The surface this binder covers is mostly helical: a patch of small aliphatic side chains among polar and charged ones, with loops at its edges. It belongs to the large ribosomal subunit protein uL29 of an Armatimonadota bacterium.

Here is the target: MSNKSIRALREKSDVELEQALQSAREALYRHRSDQALRRLEDPNAISKRRKEIARILTLQRERQLAKEQS

And here is our starting nanobody: QVQLVESGGGLVQAGGSLRLSCAASGRTSSLYYMAWFRQAPGKEREFVAAVDSYGNTYYADSVKGRFTISRDNAKNTVFLQMNSLKPEDTAVYYCAASSSVLGPRSEEDYDYWGQGTQVTVSS

This is the structural model for those sequences.
Amino acid sequence: MSNKSIRALREKSDVELEQALQSAREALYRHRSDQALRRLEDPNAISKRRKEIARILTLQRERQLAKEQS
Amino acid sequence: QVQLVESGGGLVQAGGSLRLSCAASGRTSSLYYMAWFRQAPGKEREFVAAVDSYGNTYYADSVKGRFTISRDNAKNTVFLQMNSLKPEDTAVYYCAASSSVLGPRSEEDYDYWGQGTQVTVSS
Repeated sequence: MSNKSIRALREKSDVELEQALQSAREALYRHRSDQALRRLEDPNAISKRRKEIARILTLQRERQLAKEQS
Repeated sequence: QVQLVESGGGLVQAGGSLRLSCAASGRTSSLYYMAWFRQAPGKEREFVAAVDSYGNTYYADSVKGRFTISRDNAKNTVFLQMNSLKPEDTAVYYCAASSSVLGPRSEEDYDYWGQGTQVTVSS
């Protein structure tokens, strides 16, 4: 995970961040299904999606707290 | 496993237009970004344009207003309409795709790559 990738997340609008979250959750579900069927080609796919989801959720919480403090 | 196949490259006069296509096949349902990169001889590969699965588009500054990216999710196909072409647009154009949501502009975030299609713009 590069600093460029993390910075790209912070540049997303609230709408884009929610869209990214929805997509990452759908991908995670499909990766877990693929793993159960022994069809998962990238052994790190589940871990990658989980880390992406966690970062998005953290960023959304930071934005919510910033709005509440204004 | 995703395969990407580019088409539409060729030789064109400066000021002309070309339309590139990239068809994705295989396990395409988790793809989030589809993008175009290009590499001129002796230069690093650079970002050109991307579109996500929601239709948000992203462009390199050097192509804004001249290039338009679009995506047909039903056919898993991405297009690059290139207008007002200049000799500096001469490059091999690569289609790329990713399941990652992290960012459209960095080549390290893309998991799948096509073989490339040559675009040559003569003066």

We number each chain sequentially, without an antibody scheme. Every structure is predicted, and every verdict on binding is computed from those structures rather than measured. Each variant is built on, and compared with, the best so far, our working design. Swaps are always in the binder.

## Variant 1

We begin with Arg27 to Ala, Leu102 to Ile and Asp109 to Glu, and predicted affinity decreases. Ala27 gives up the salt bridge to target Asp34. Ile102 still lies against target Leu9 and Glu52 but loses Met1 and Ser5, while Glu109 preserves the hydrogen bond to Ser5. Either loss could be responsible.

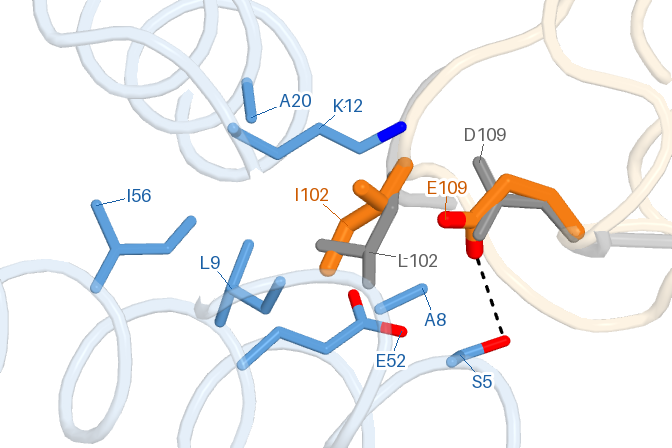
Leu102 to Ile and Asp109 to Glu near target Ser5, Leu9 and Glu52, with old side chains gray, new ones orange and target residues blue. Only one of the repeated predictions is pictured each time, with dashes for its possible hydrogen bonds; some don't hold up in repeat predictions, and the text doesn't count them.

## Variant 2

Ser29 to Gly, Tyr54 to Leu and Tyr58 to Phe come out behind in the prediction. The binder shifts, and position 54 leaves target Gln19 for Glu26 and Arg30. Phe58 lacks the hydroxyl that bonded to target Glu16. Position 29 only grazes the target either way.

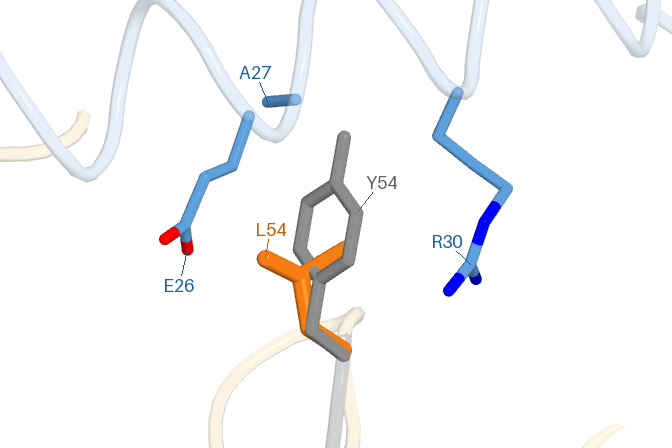
Tyr54 to Leu beside target Glu26, Ala27 and Arg30.

## Variant 3

With Tyr54 to Arg and Leu102 to Ile, predicted affinity decreases. Arg54 rests on target Gln19 as the tyrosine did, but Ile102 again loses target Ser5. Leucine's shape may fit better, though the swaps cannot be separated.

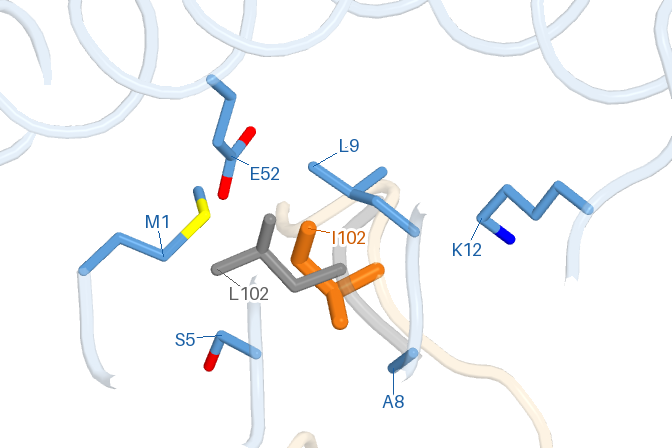
Leu102 to Ile among target Met1, Ser5, Leu9 and Glu52.

## Variant 4

Now take Tyr54 to Ile, Ser99 to Asp and Ser100 to Thr. This variant falls behind in the prediction. Ile54 moves from target Gln19 to Glu26, Ala27 and Arg30, and Thr100, despite keeping a hydroxyl, loses the hydrogen bond to target Glu52. A new backbone hydrogen bond between Asp99 and target Arg49 apparently cannot compensate.

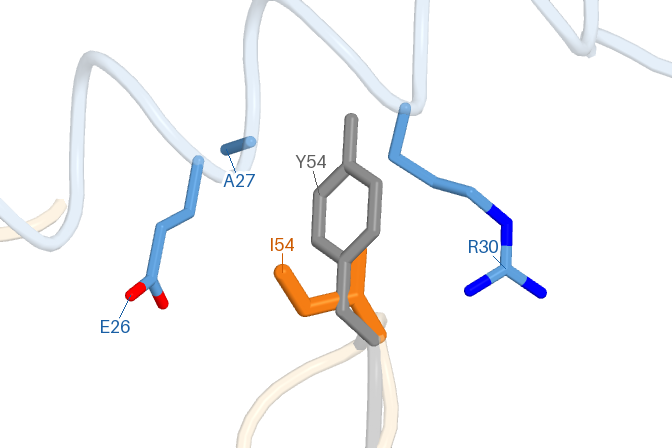
Tyr54 to Ile beside target Glu26, Ala27 and Arg30.

## Variant 5

Tyr33 to Asp with Val101 to Asn sharply decreases predicted affinity. No reliable binding arrangement emerges, so we have only the old contacts: Tyr33 hydrogen-bonded to target Lys12, and Val101 against target Ala20 and Glu52. Aspartate may be too short, and asparagine too polar.

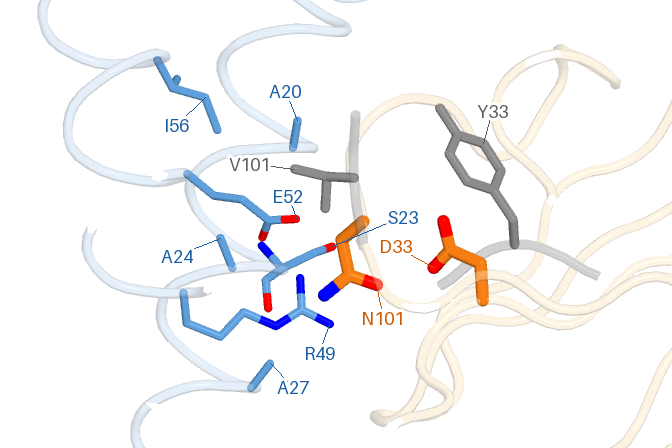
Val101 to Asn and Tyr33 to Asp, with target Ala20, Ala24 and Glu52.

## Variant 6

Next, Tyr32 to Leu and Leu102 to His come out behind in the prediction. Leu32 keeps target Ser23 and adds Arg49. His102 hydrogen-bonds to target Ser5 but loses Met1 and Glu52 as the binder shifts. New hydrogen bonds need not make up for lost packing.

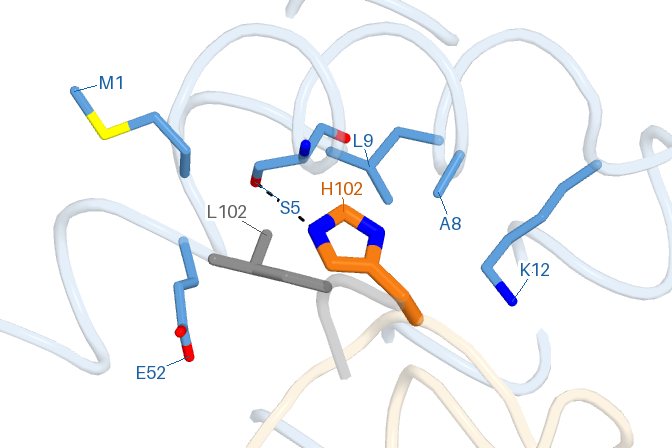
Leu102 to His among target Met1, Ser5, Leu9 and Glu52.

## Variant 7

With Leu31 to Ile, Ser99 to Phe and Glu107 to Leu, predicted affinity increases. Ser99 only brushed target Arg49, whereas Phe99 packs against target His31. Positions 31 and 107 make no lasting contact before or after. Elsewhere, binder Gln1 bonds to the backbone of target Arg39, and binder Ser30 meets target Ala27. Ring against ring is a plausible explanation, though not an isolated one. All three swaps enter the working design.

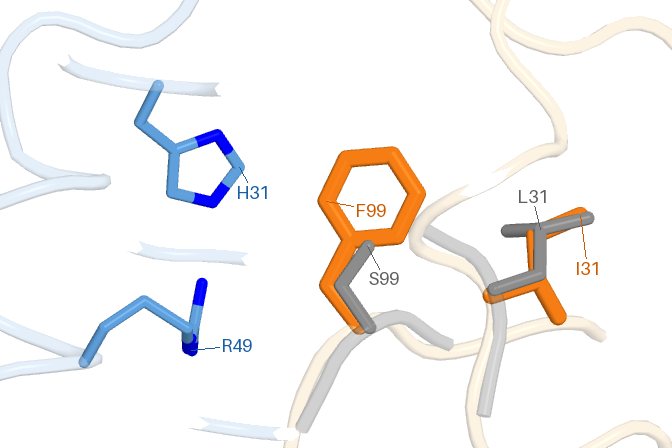
Ser99 to Phe and Leu31 to Ile, with target His31 and Arg49.

## Variant 8

Predicted affinity decreases with Ile31 to Thr and Ser106 to Ala. Neither position has a firm contact before or after, so any effect looks indirect. Binder Gln1 and Tyr58 lose their hydrogen bonds to target Arg39 and Glu16, and binder Asp111 approaches the like-charged target Asp42.

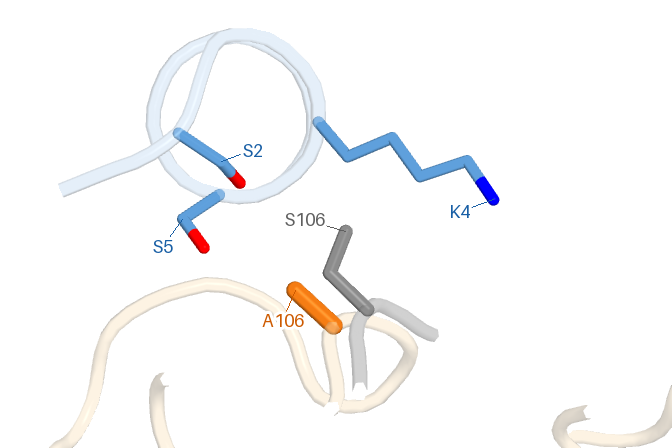
Ser106 to Ala near target Ser2, Lys4 and Ser5.

## Variant 9

Tyr32 to His and Ser106 to Gln come out ahead in the prediction. Tyr32 lay against target Ala20 and Ser23; the smaller histidine ring both packs on Ser23 and hydrogen-bonds to it. Gln106 is long enough to rest on target Lys4, which serine only skimmed. Binder Val101 also gains a backbone hydrogen bond to target Glu52. Either swap may contribute, and both join the working design.

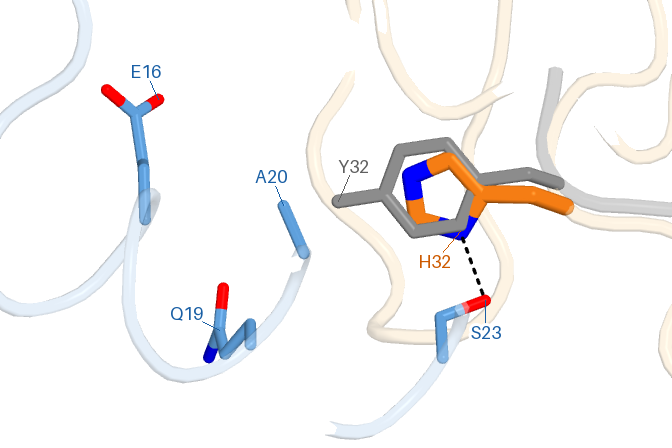
Tyr32 to His beside target Gln19, Ala20 and Ser23.

## Variant 10

His32 to Ser, Tyr54 to Asp and Asp111 to Asn fall far behind in the prediction, with no dependable placement of the binder. Neutralizing position 111 should ease repulsion from target Asp42, but the other swaps remove rings that lay on target Ser23, Gln19 and Gln22, probably a greater cost.

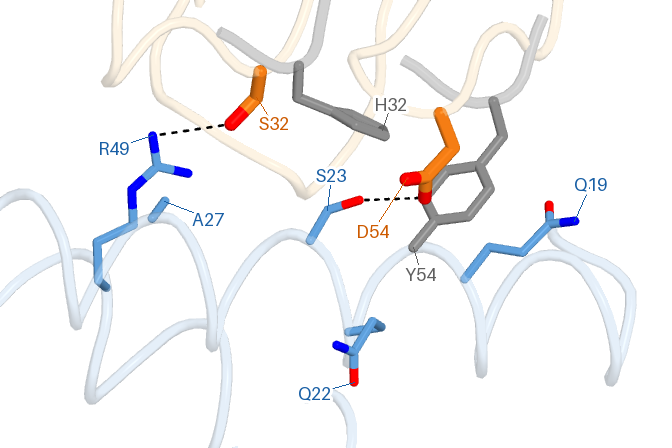
Tyr54 to Asp and His32 to Ser near target Gln19, Gln22 and Ser23.

## Variant 11

For His32 to Asn with Gly103 to Leu, the decrease in predicted affinity is large. Asn32 hardly reaches target Ser23, losing histidine's hydrogen bond and packing. Leu103 now presses on target Ser5, which glycine only grazed, and binder Asp109 loses its bond to that serine, perhaps through crowding.

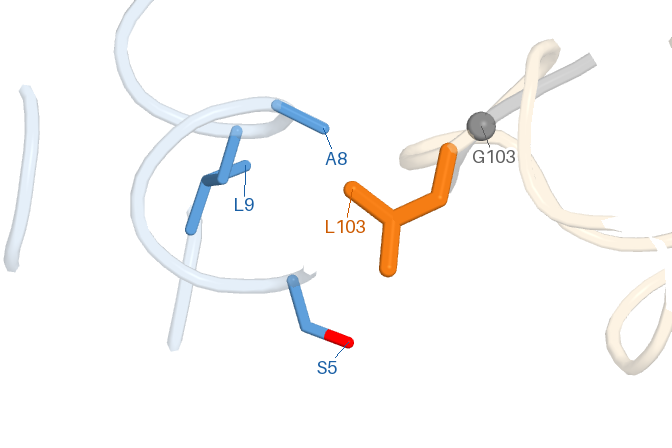
Gly103 to Leu beside target Ser5, Ala8 and Leu9.

## Variant 12

Ser30 to Ala, Tyr54 to His and Leu102 to Val leave predicted affinity essentially unchanged. Ala30 keeps target Ala27 and adds Glu26. His54 keeps target Gln19 and trades Gln22 for a hydrogen bond to Ser23. Val102 retains target Met1, Ser5 and Glu52 and adds Leu9. Preserving most contacts may explain the tie, and the working design stays as it is.

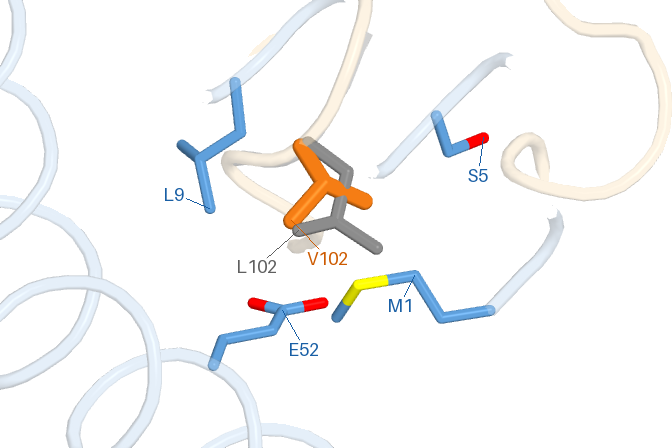
Leu102 to Val among target Met1, Ser5, Leu9 and Glu52.

## Variant 13

With Tyr33 to Ala and Asn56 to His, predicted affinity decreases steeply, and the modelled complex is too uncertain to interpret. The original residues hydrogen-bonded to target Lys12 and Gln19, respectively. Both variants lacking Tyr33 fare this way, which suggests it matters, though each carries another swap.

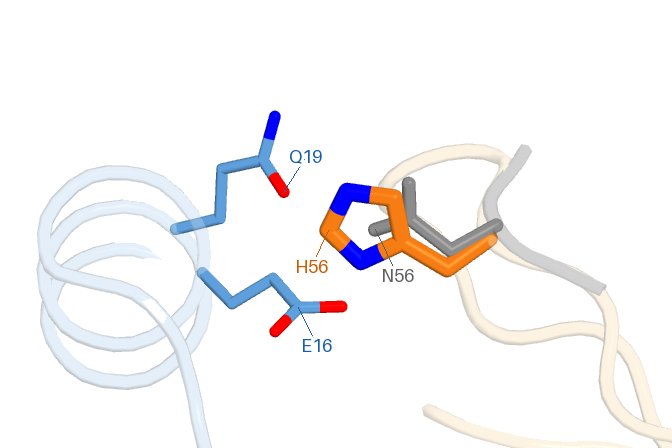
Asn56 to His near target Glu16 and Gln19.

## Variant 14

Phe99 to Ser and Gln106 to Pro come out far behind in the prediction, without a trustworthy pose. Serine removes the ring that met target His31. Proline replaces the side chain that lay on target Lys4 and may also distort the CDR3 loop.

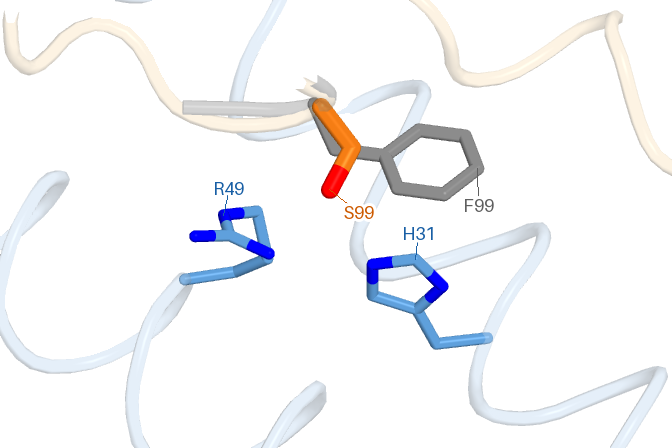
Phe99 to Ser near target His31 and Arg49.

## Variant 15

His32 to Tyr, Phe99 to Ser and Gln106 to Ser restore three starting residues, and predicted affinity decreases greatly. The binder docks differently. Tyr32 leaves target Ser23 for Ala27, Ser99 exchanges target His31 for a backbone hydrogen bond to Arg49, and Ser106 loses target Lys4. Binder Ile31 and Leu107 remain, but seem insufficient to hold the pose.

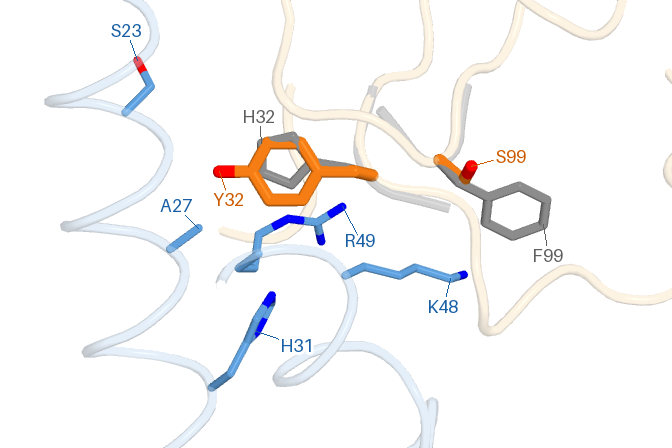
His32 to Tyr and Phe99 to Ser, with target Ser23, Ala27, His31 and Arg49.

## Variant 16

Phe99 to Ile, Leu102 to Pro and Gln106 to Glu put the design behind in the prediction. Glu106 forms a salt bridge with target Lys4, but Ile99 leaves target His31 for Arg49. Pro102 keeps target Ser5 and trades Met1 and Glu52 for Leu9 and a backbone hydrogen bond to Lys12. Binder Gln1 and Val101 lose backbone hydrogen bonds too. These losses may outweigh the new charge pair.

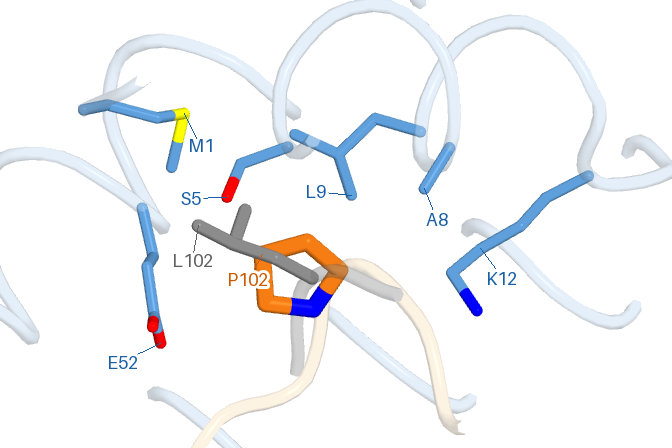
Leu102 to Pro among target Met1, Ser5, Lys12 and Glu52.

## What this target asks for

The best design overall is variant 9, carrying Ile31, His32, Phe99, Gln106 and Leu107. It comes out far ahead of the start in the prediction, with a confidently modelled interface.

Its sequence is: QVQLVESGGGLVQAGGSLRLSCAASGRTSSIHYMAWFRQAPGKEREFVAAVDSYGNTYYADSVKGRFTISRDNAKNTVFLQMNSLKPEDTAVYYCAASFSVLGPRQLEDYDYWGQGTQVTVSS

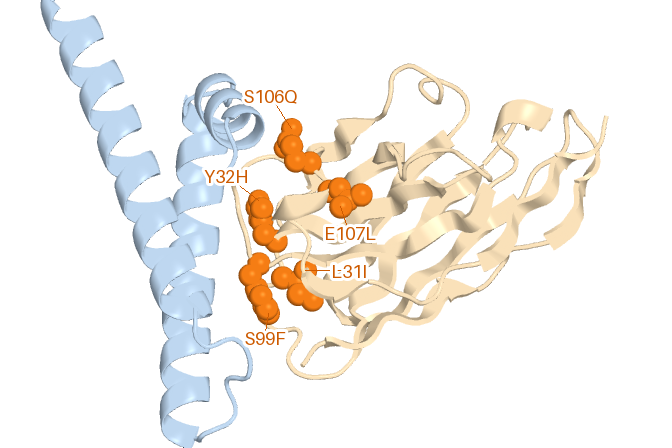
The whole final complex, with the target pale blue, the binder pale orange and side chains that differ from the start as orange spheres.

Since swaps always come in groups, advice on single positions is inference. In CDR3, the predictions favor aromatic Phe99 against target His31, nonpolar Val101 on target Ala20, Ala24 and Glu52, and leucine or possibly valine at 102, spanning target Met1, Ser5 and Glu52. Around these, Ser100 hydrogen-bonds to target Glu52, Asp109 bonds to target Ser5, and the long side chain of Gln106 reaches target Lys4.

In CDR1 and CDR2, they favor rings and well-placed polar partners: His32 on target Ser23, Tyr33 at target Lys12, tyrosine or histidine at 54 and Asn56 at target Gln19, and Arg27 paired with target Asp34.

They argue against replacing the rings at binder positions 32, 33, 54 and 99 with small or aliphatic side chains, making 101 polar, adding bulk at 103, or putting proline at 102 or 106. Above all, they disfavor buying a new polar contact at the cost of the packing that seems to hold the binder in place.